Biochemist: The target is an archaeal OB domain-containing protein: MYEDTKRKLEENEGNTISIVGIISSIIWQHMLIHDDRHPEINYIDLENGFQLVVYTDKEINCEDEIEIIGKVIKVKGSKNPRSKLSDEYCEFQLIADSWKCI

The starting minibinder is: MEFEKLAALVLRRVDEAGDSMGFDLVFFMFYEYELDGLVNYSANLVFRLVDGGGNEKIRRVEFKDKAPNDSDAEAQKVLDRLLAKIKEVLSQ

Structure prediction before any mutation:
Amino acid sequence: MYEDTKRKLEENEGNTISIVGIISSIIWQHMLIHDDRHPEINYIDLENGFQLVVYTDKEINCEDEIEIIGKVIKVKGSKNPRSKLSDEYCEFQLIADSWKCI
Amino acid sequence: MEFEKLAALVLRRVDEAGDSMGFDLVFFMFYEYELDGLVNYSANLVFRLVDGGGNEKIRRVEFKDKAPNDSDAEAQKVLDRLLAKIKEVLSQ
């Protein structure tokens, strides 16, 4: 379930977890982090419709499912109230230690 | 400093800085994350000035910074560096 995935991420901030997903056909706007060791940005669809940004050292070239092992980070953000995105929000993303095509 | 409080302070100070140089702040995104034991800050700002001839000038500020912790003192240093970057960009 979508909420179970969200809870898993929230409960594991700073911890390494394993997820399975596919490369999304959709690219979305997100709070971009900068980590020279993980310069590749991957948009991953998880089961239950959860979408996750994953940073890797090299491009993921899988055509099917991908198992990704990585550290959960929390990004806290704020947007200009005049832009109608006035709510304070957070987003969970993943810094990949490794990945493999399944 | 608590992120909500810092974000509000940053927004106010960057808006004032732009105004003092004749620019309107038209886009603001500010965010914080912890990576490798450091607190990372990122800001993306867009400023707009319409001159007397009706010409539009757009200035974009992309700012990244790191602090050893999120104390008030360290957050203030980050803000000071951001304001210096804004002054540099808007003076071009």

Structural biologist: All structures and binding effects here are predicted by computation, not measured experimentally.

Biochemist: The first trial changes binder tyrosine 33 to phenylalanine. In the first strand, this tyrosine rests against target Ile33 and Val75 and hydrogen-bonds to the His34 backbone. What happens?

Structural biologist: Predicted binding is about the same. Phenylalanine keeps the packing without that bond, suggesting the hydroxyl is dispensable. The starting design remains the template, the best so far, on which each substitution is made.

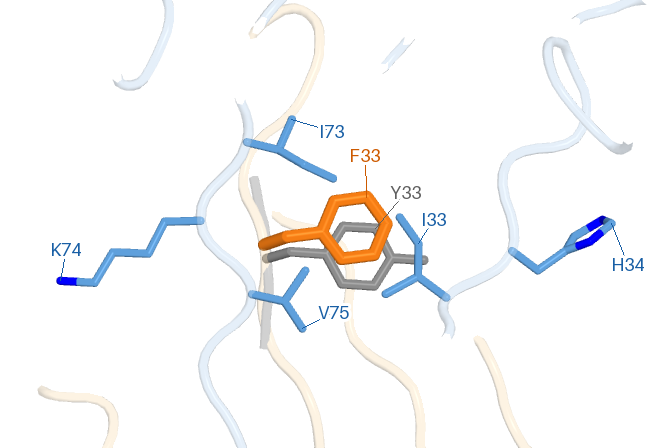
Tyrosine 33 (gray) to phenylalanine (orange), with target residues including Ile33, His34 and Val75 in blue. The close-ups each come from a single predicted structure, whose polar contacts are dashed; the text follows the consensus of the predictions, so the two can differ.

Biochemist: What about methionine 29 to aspartate? That first-strand methionine lies against target Lys79.

Structural biologist: The modelled interaction holds steady, so the template stays. Aspartate loses that contact and only grazes target Ser78, so the methionine's packing probably adds little.

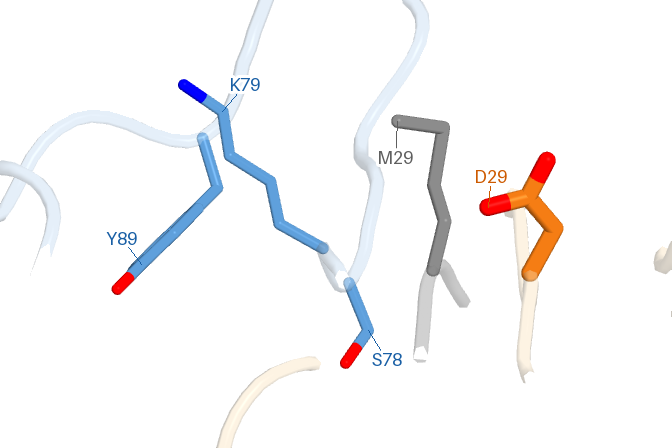
Methionine 29 to aspartate, with target Ser78, Lys79 and Tyr89.

Biochemist: In the binder's first helix, Phe3 touches target Lys76, Gly77, Ser78 and Glu88. How does phenylalanine 3 to tryptophan fare?

Structural biologist: It is predicted to bind about equally well and is not kept. Tryptophan packs against only target Lys76 and Gly77, but a new hydrogen bond to the Gly77 backbone may compensate.

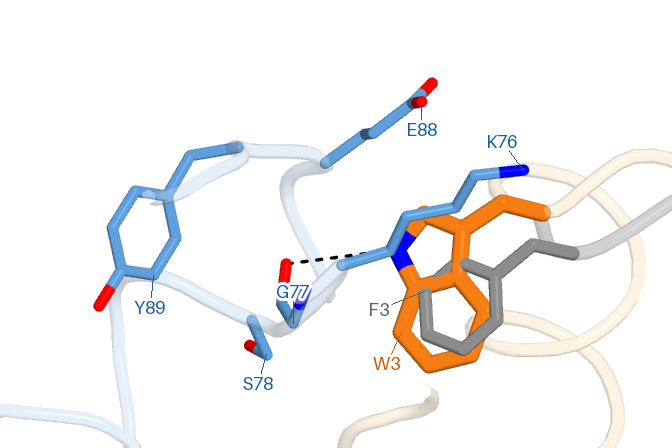
Phenylalanine 3 to tryptophan, with target Lys76, Gly77, Ser78 and Glu88.

Biochemist: And lysine 66 to glutamate, at a third-strand position with no lasting target contact?

Structural biologist: Predicted binding is unmoved, and lysine stays. Glutamate makes no lasting contact either, so the charge reversal is probably too distant to matter.

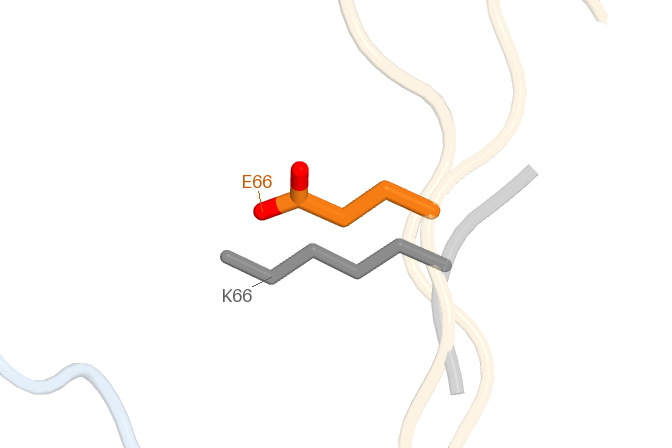
Lysine 66 to glutamate, with no target residue near enough to show.

Biochemist: What does phenylalanine 3 to asparagine do, removing the ring that lies along target Lys76 to Ser78 and Glu88?

Structural biologist: The modelled interaction is about as strong, leaving the template unchanged. Asparagine has no stable target contact, while binder Phe27 and Met29 now meet target Gln29. Those contacts may compensate, or position 3 may simply contribute little.

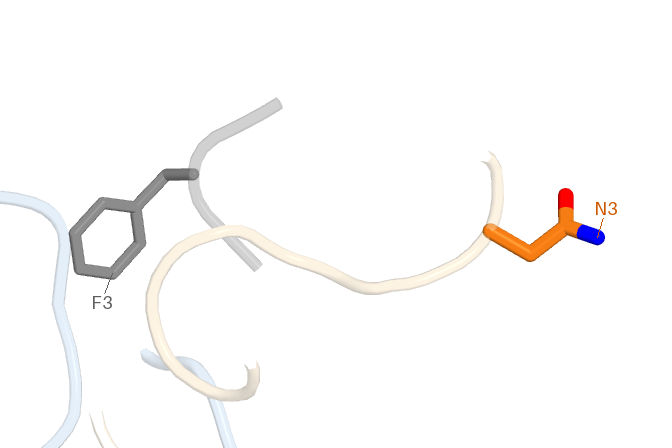
Phenylalanine 3 to asparagine, with the old binder overlaid on the new pose and no target residue near enough to show.

Biochemist: Next is glutamate 32 to asparagine. This first-strand glutamate makes both a backbone hydrogen bond and a salt bridge with target Lys76.

Structural biologist: There is no real change in predicted binding, so glutamate stays. Asparagine loses the salt bridge but preserves the bond between backbones, which suggests the charge pair is optional.

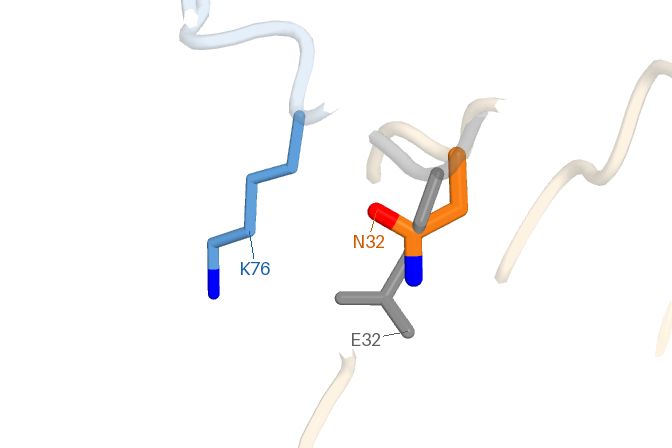
Glutamate 32 to asparagine, with target Lys76.

Biochemist: Nearby, the backbone of binder Phe30 hydrogen-bonds to that of target Ser78. What follows from phenylalanine 30 to threonine?

Structural biologist: It is predicted to bind far worse and is discarded. No reliable bound arrangement emerges, so contacts cannot explain the loss.

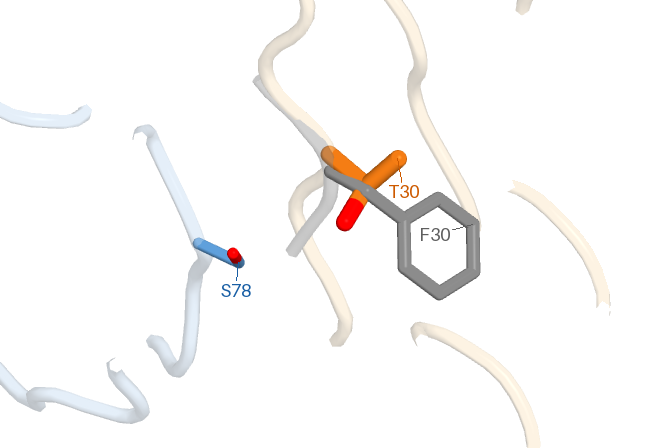
Phenylalanine 30 to threonine, with target Ser78.

Biochemist: How about serine 42 to glutamine, in the second strand? The serine only brushes target Leu32.

Structural biologist: The modelled interaction gets stronger, and this becomes the template. Glutamine hydrogen-bonds to the backbones of target Leu32 and His34 and packs against Ile33, although binder Tyr31 loses its contacts with Leu32. The longer side chain probably brings an amide within reach of loop backbone groups that serine cannot engage.

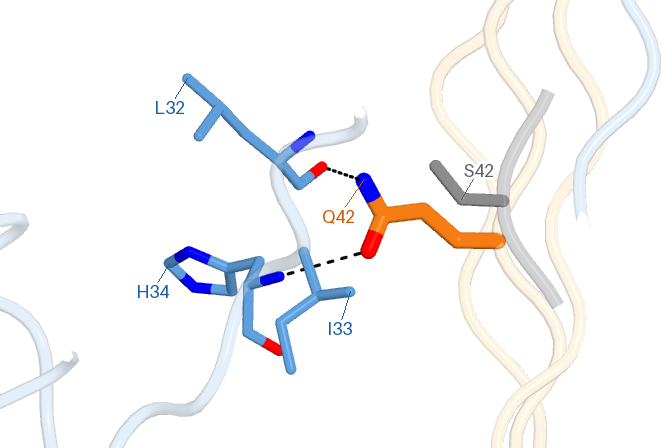
Serine 42 to glutamine, with target Leu32, Ile33 and His34.

Biochemist: With Gln42 in place, the next trial repeats phenylalanine 30 to threonine, where the backbone pairs with target Ser78. What is the result?

Structural biologist: It is predicted to weaken binding greatly, so phenylalanine stays. Threonine keeps the backbone bond and adds another hydrogen bond to Ser78. Binder Glu32 loses its salt bridge, but that loss is tolerated with asparagine at 32, so the contacts offer no clear explanation. Perhaps the phenyl ring supports the binder's own structure.

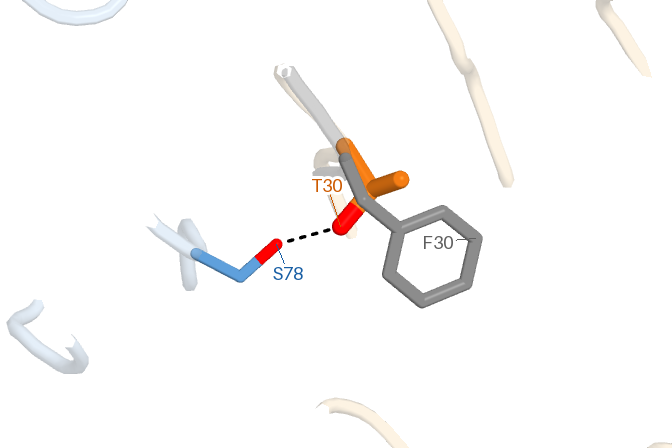
Phenylalanine 30 to threonine in the Gln42 template, with target Ser78.

Biochemist: In a binder loop, Asp36 forms a salt bridge with target Arg37. What about aspartate 36 to isoleucine?

Structural biologist: Predicted binding stays level, and aspartate is retained. Isoleucine scarcely reaches Arg37, while binder Leu35 gains contact with target Ile95. This salt bridge also seems dispensable.

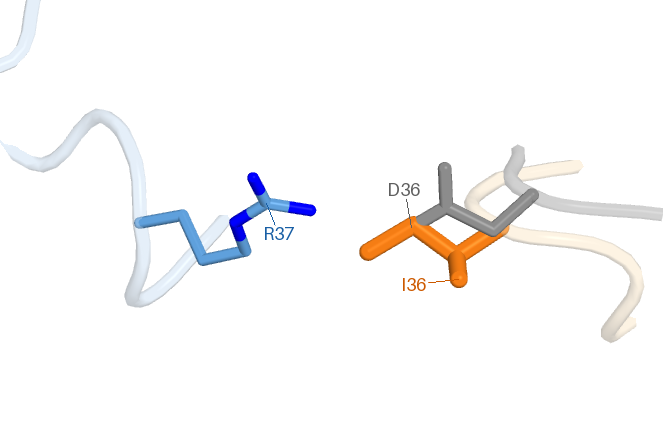
Aspartate 36 to isoleucine, with target Arg37.

Biochemist: Then comes lysine 64 to arginine, in the third strand. The lysine lies against target His34 and forms a salt bridge with target Asp36.

Structural biologist: This design is predicted to bind better, so Arg64 joins Gln42 in the template. Arginine keeps the His34 contact without the salt bridge. Elsewhere, binder Phe28 gains a backbone hydrogen bond with target Asn80, and binder Leu35 meets target Ile95. The flat guanidinium group may suit the histidine ring, though the contacts do not settle the cause.

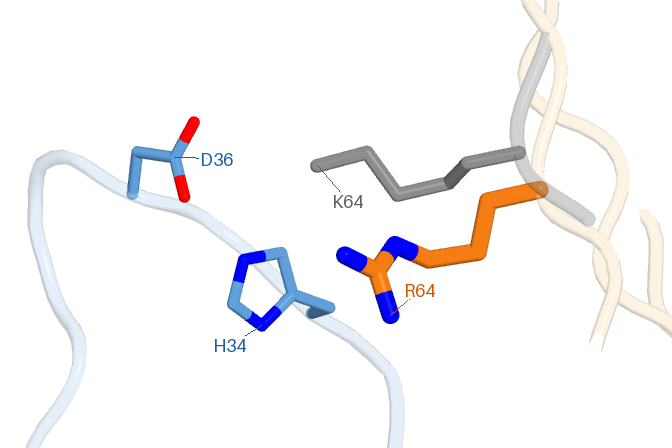
Lysine 64 to arginine, with target His34 and Asp36.

Biochemist: In the first strand, binder Tyr31 touches target Met31, Val75 and Gly77. What does tyrosine 31 to isoleucine do?

Structural biologist: It leaves the modelled interaction much as it is, and is not carried forward. Isoleucine retains only the Met31 contact, while binder Gln42 regains packing against target Ile33. A smaller hydrophobic side chain apparently suffices.

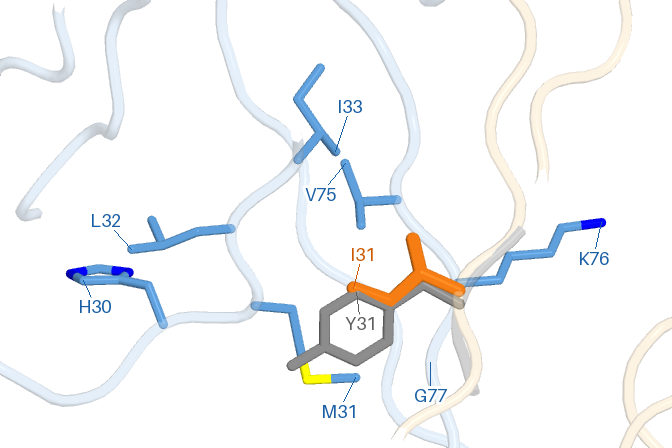
Tyrosine 31 to isoleucine, with target residues including Met31, Val75 and Gly77.

Biochemist: And tyrosine 33 to tryptophan? The tyrosine still sits against target Ile33 and Val75, bonded to the His34 backbone.

Structural biologist: The substitution is predicted to strengthen binding and enters the template. Tryptophan gives up the hydrogen bond, keeps both packing partners and also reaches target Ile73. Since phenylalanine makes no difference on the earlier template, the likely gain is wider coverage of this hydrophobic patch. Binder Asp36 also loses a close approach to the like-charged target Asp35, which may help.

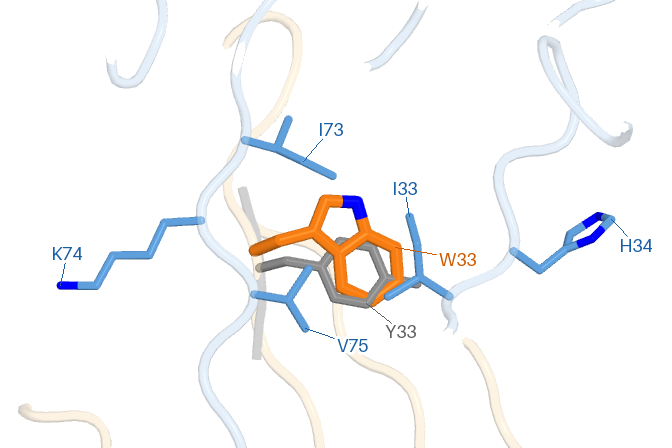
Tyrosine 33 to tryptophan, with target Ile33, His34, Ile73 and Val75.

Biochemist: What about leucine 25 to tryptophan? This first-strand leucine has no consistent target contact.

Structural biologist: Predicted binding is essentially unchanged, so leucine stays. Tryptophan lies against target Pro81 and Arg82, and its backbone hydrogen-bonds to Arg82. These added contacts may be too peripheral to count.

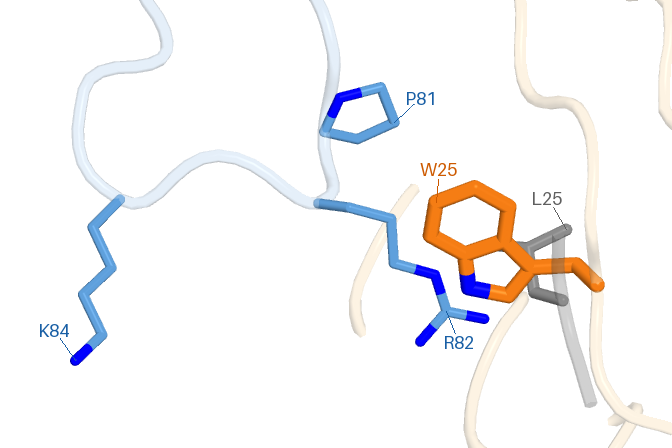
Leucine 25 to tryptophan, with target Pro81, Arg82 and Lys84.

Biochemist: Binder Asp36 now forms salt bridges with target Arg37 and Lys71. How does aspartate 36 to glutamate compare?

Structural biologist: The two are expected to bind similarly, and the template stands. Glutamate keeps only the Arg37 bridge, and binder Glu32 loses its bridge to target Lys76. As with isoleucine, charge pairing here appears to matter little.

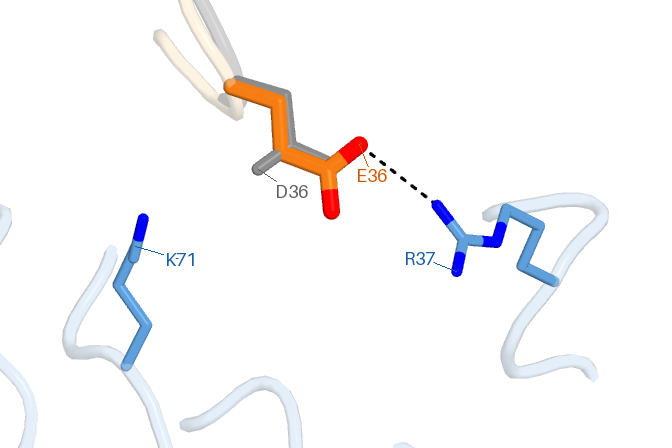
Aspartate 36 to glutamate, with target Arg37 and Lys71.

Biochemist: What happens with phenylalanine 28 to serine? In the template, this first-strand residue rests against target Ser78.

Structural biologist: The modelled interaction is comparable, so phenylalanine remains. Serine makes only glancing contact with target Asn80, suggesting that the ring's packing is not essential.

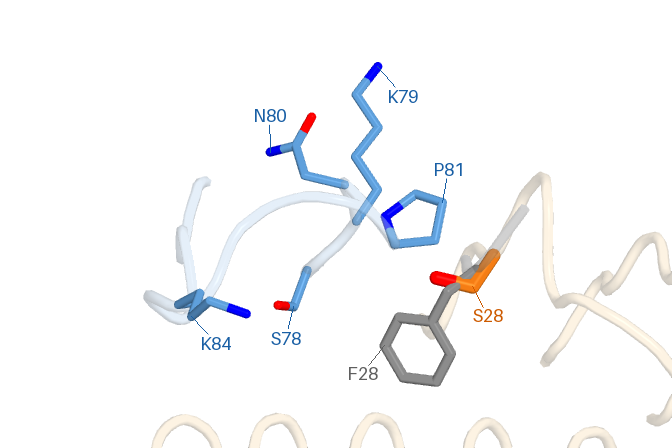
Phenylalanine 28 to serine, with target Ser78, Lys79, Asn80 and Pro81.

Biochemist: Which design is best overall?

Structural biologist: The one combining serine 42 to glutamine, lysine 64 to arginine and tyrosine 33 to tryptophan. It is predicted to bind far better than the start, with a confidently modelled interface.

Its sequence is: MEFEKLAALVLRRVDEAGDSMGFDLVFFMFYEWELDGLVNYQANLVFRLVDGGGNEKIRRVEFRDKAPNDSDAEAQKVLDRLLAKIKEVLSQ

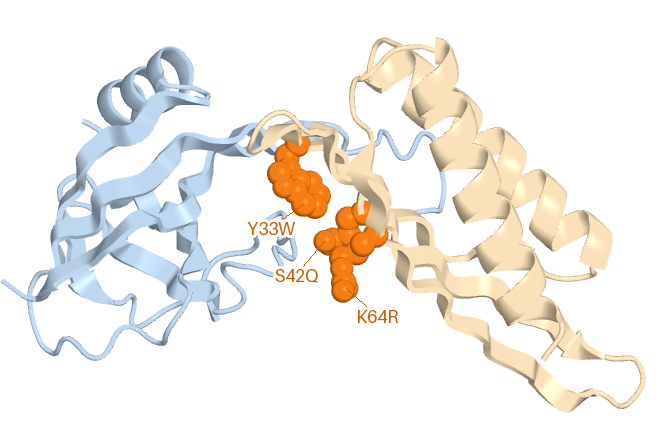
The final complex, with the target pale blue, the binder pale orange and the substituted side chains as orange spheres.

Biochemist: So what does this target want from a binder?

Structural biologist: The predictions favor a strand whose backbone pairs with target Ser78 and Lys76 through binder positions 30 and 32. Beside it, they favor a large aromatic at 33 covering target Ile33, Ile73 and Val75, glutamine at 42 reaching the backbone of target Leu32 and His34, and arginine at 64 against His34.

Binder positions 3, 25, 28, 29, 31 and 66 tolerate the substitutions tried, and the salt bridges from 32 and 36 seem individually optional, so extra contacts alone are a poor guide. The substitution to avoid is threonine at 30, where the predictions strongly favor keeping phenylalanine even though its target contacts run through the backbone.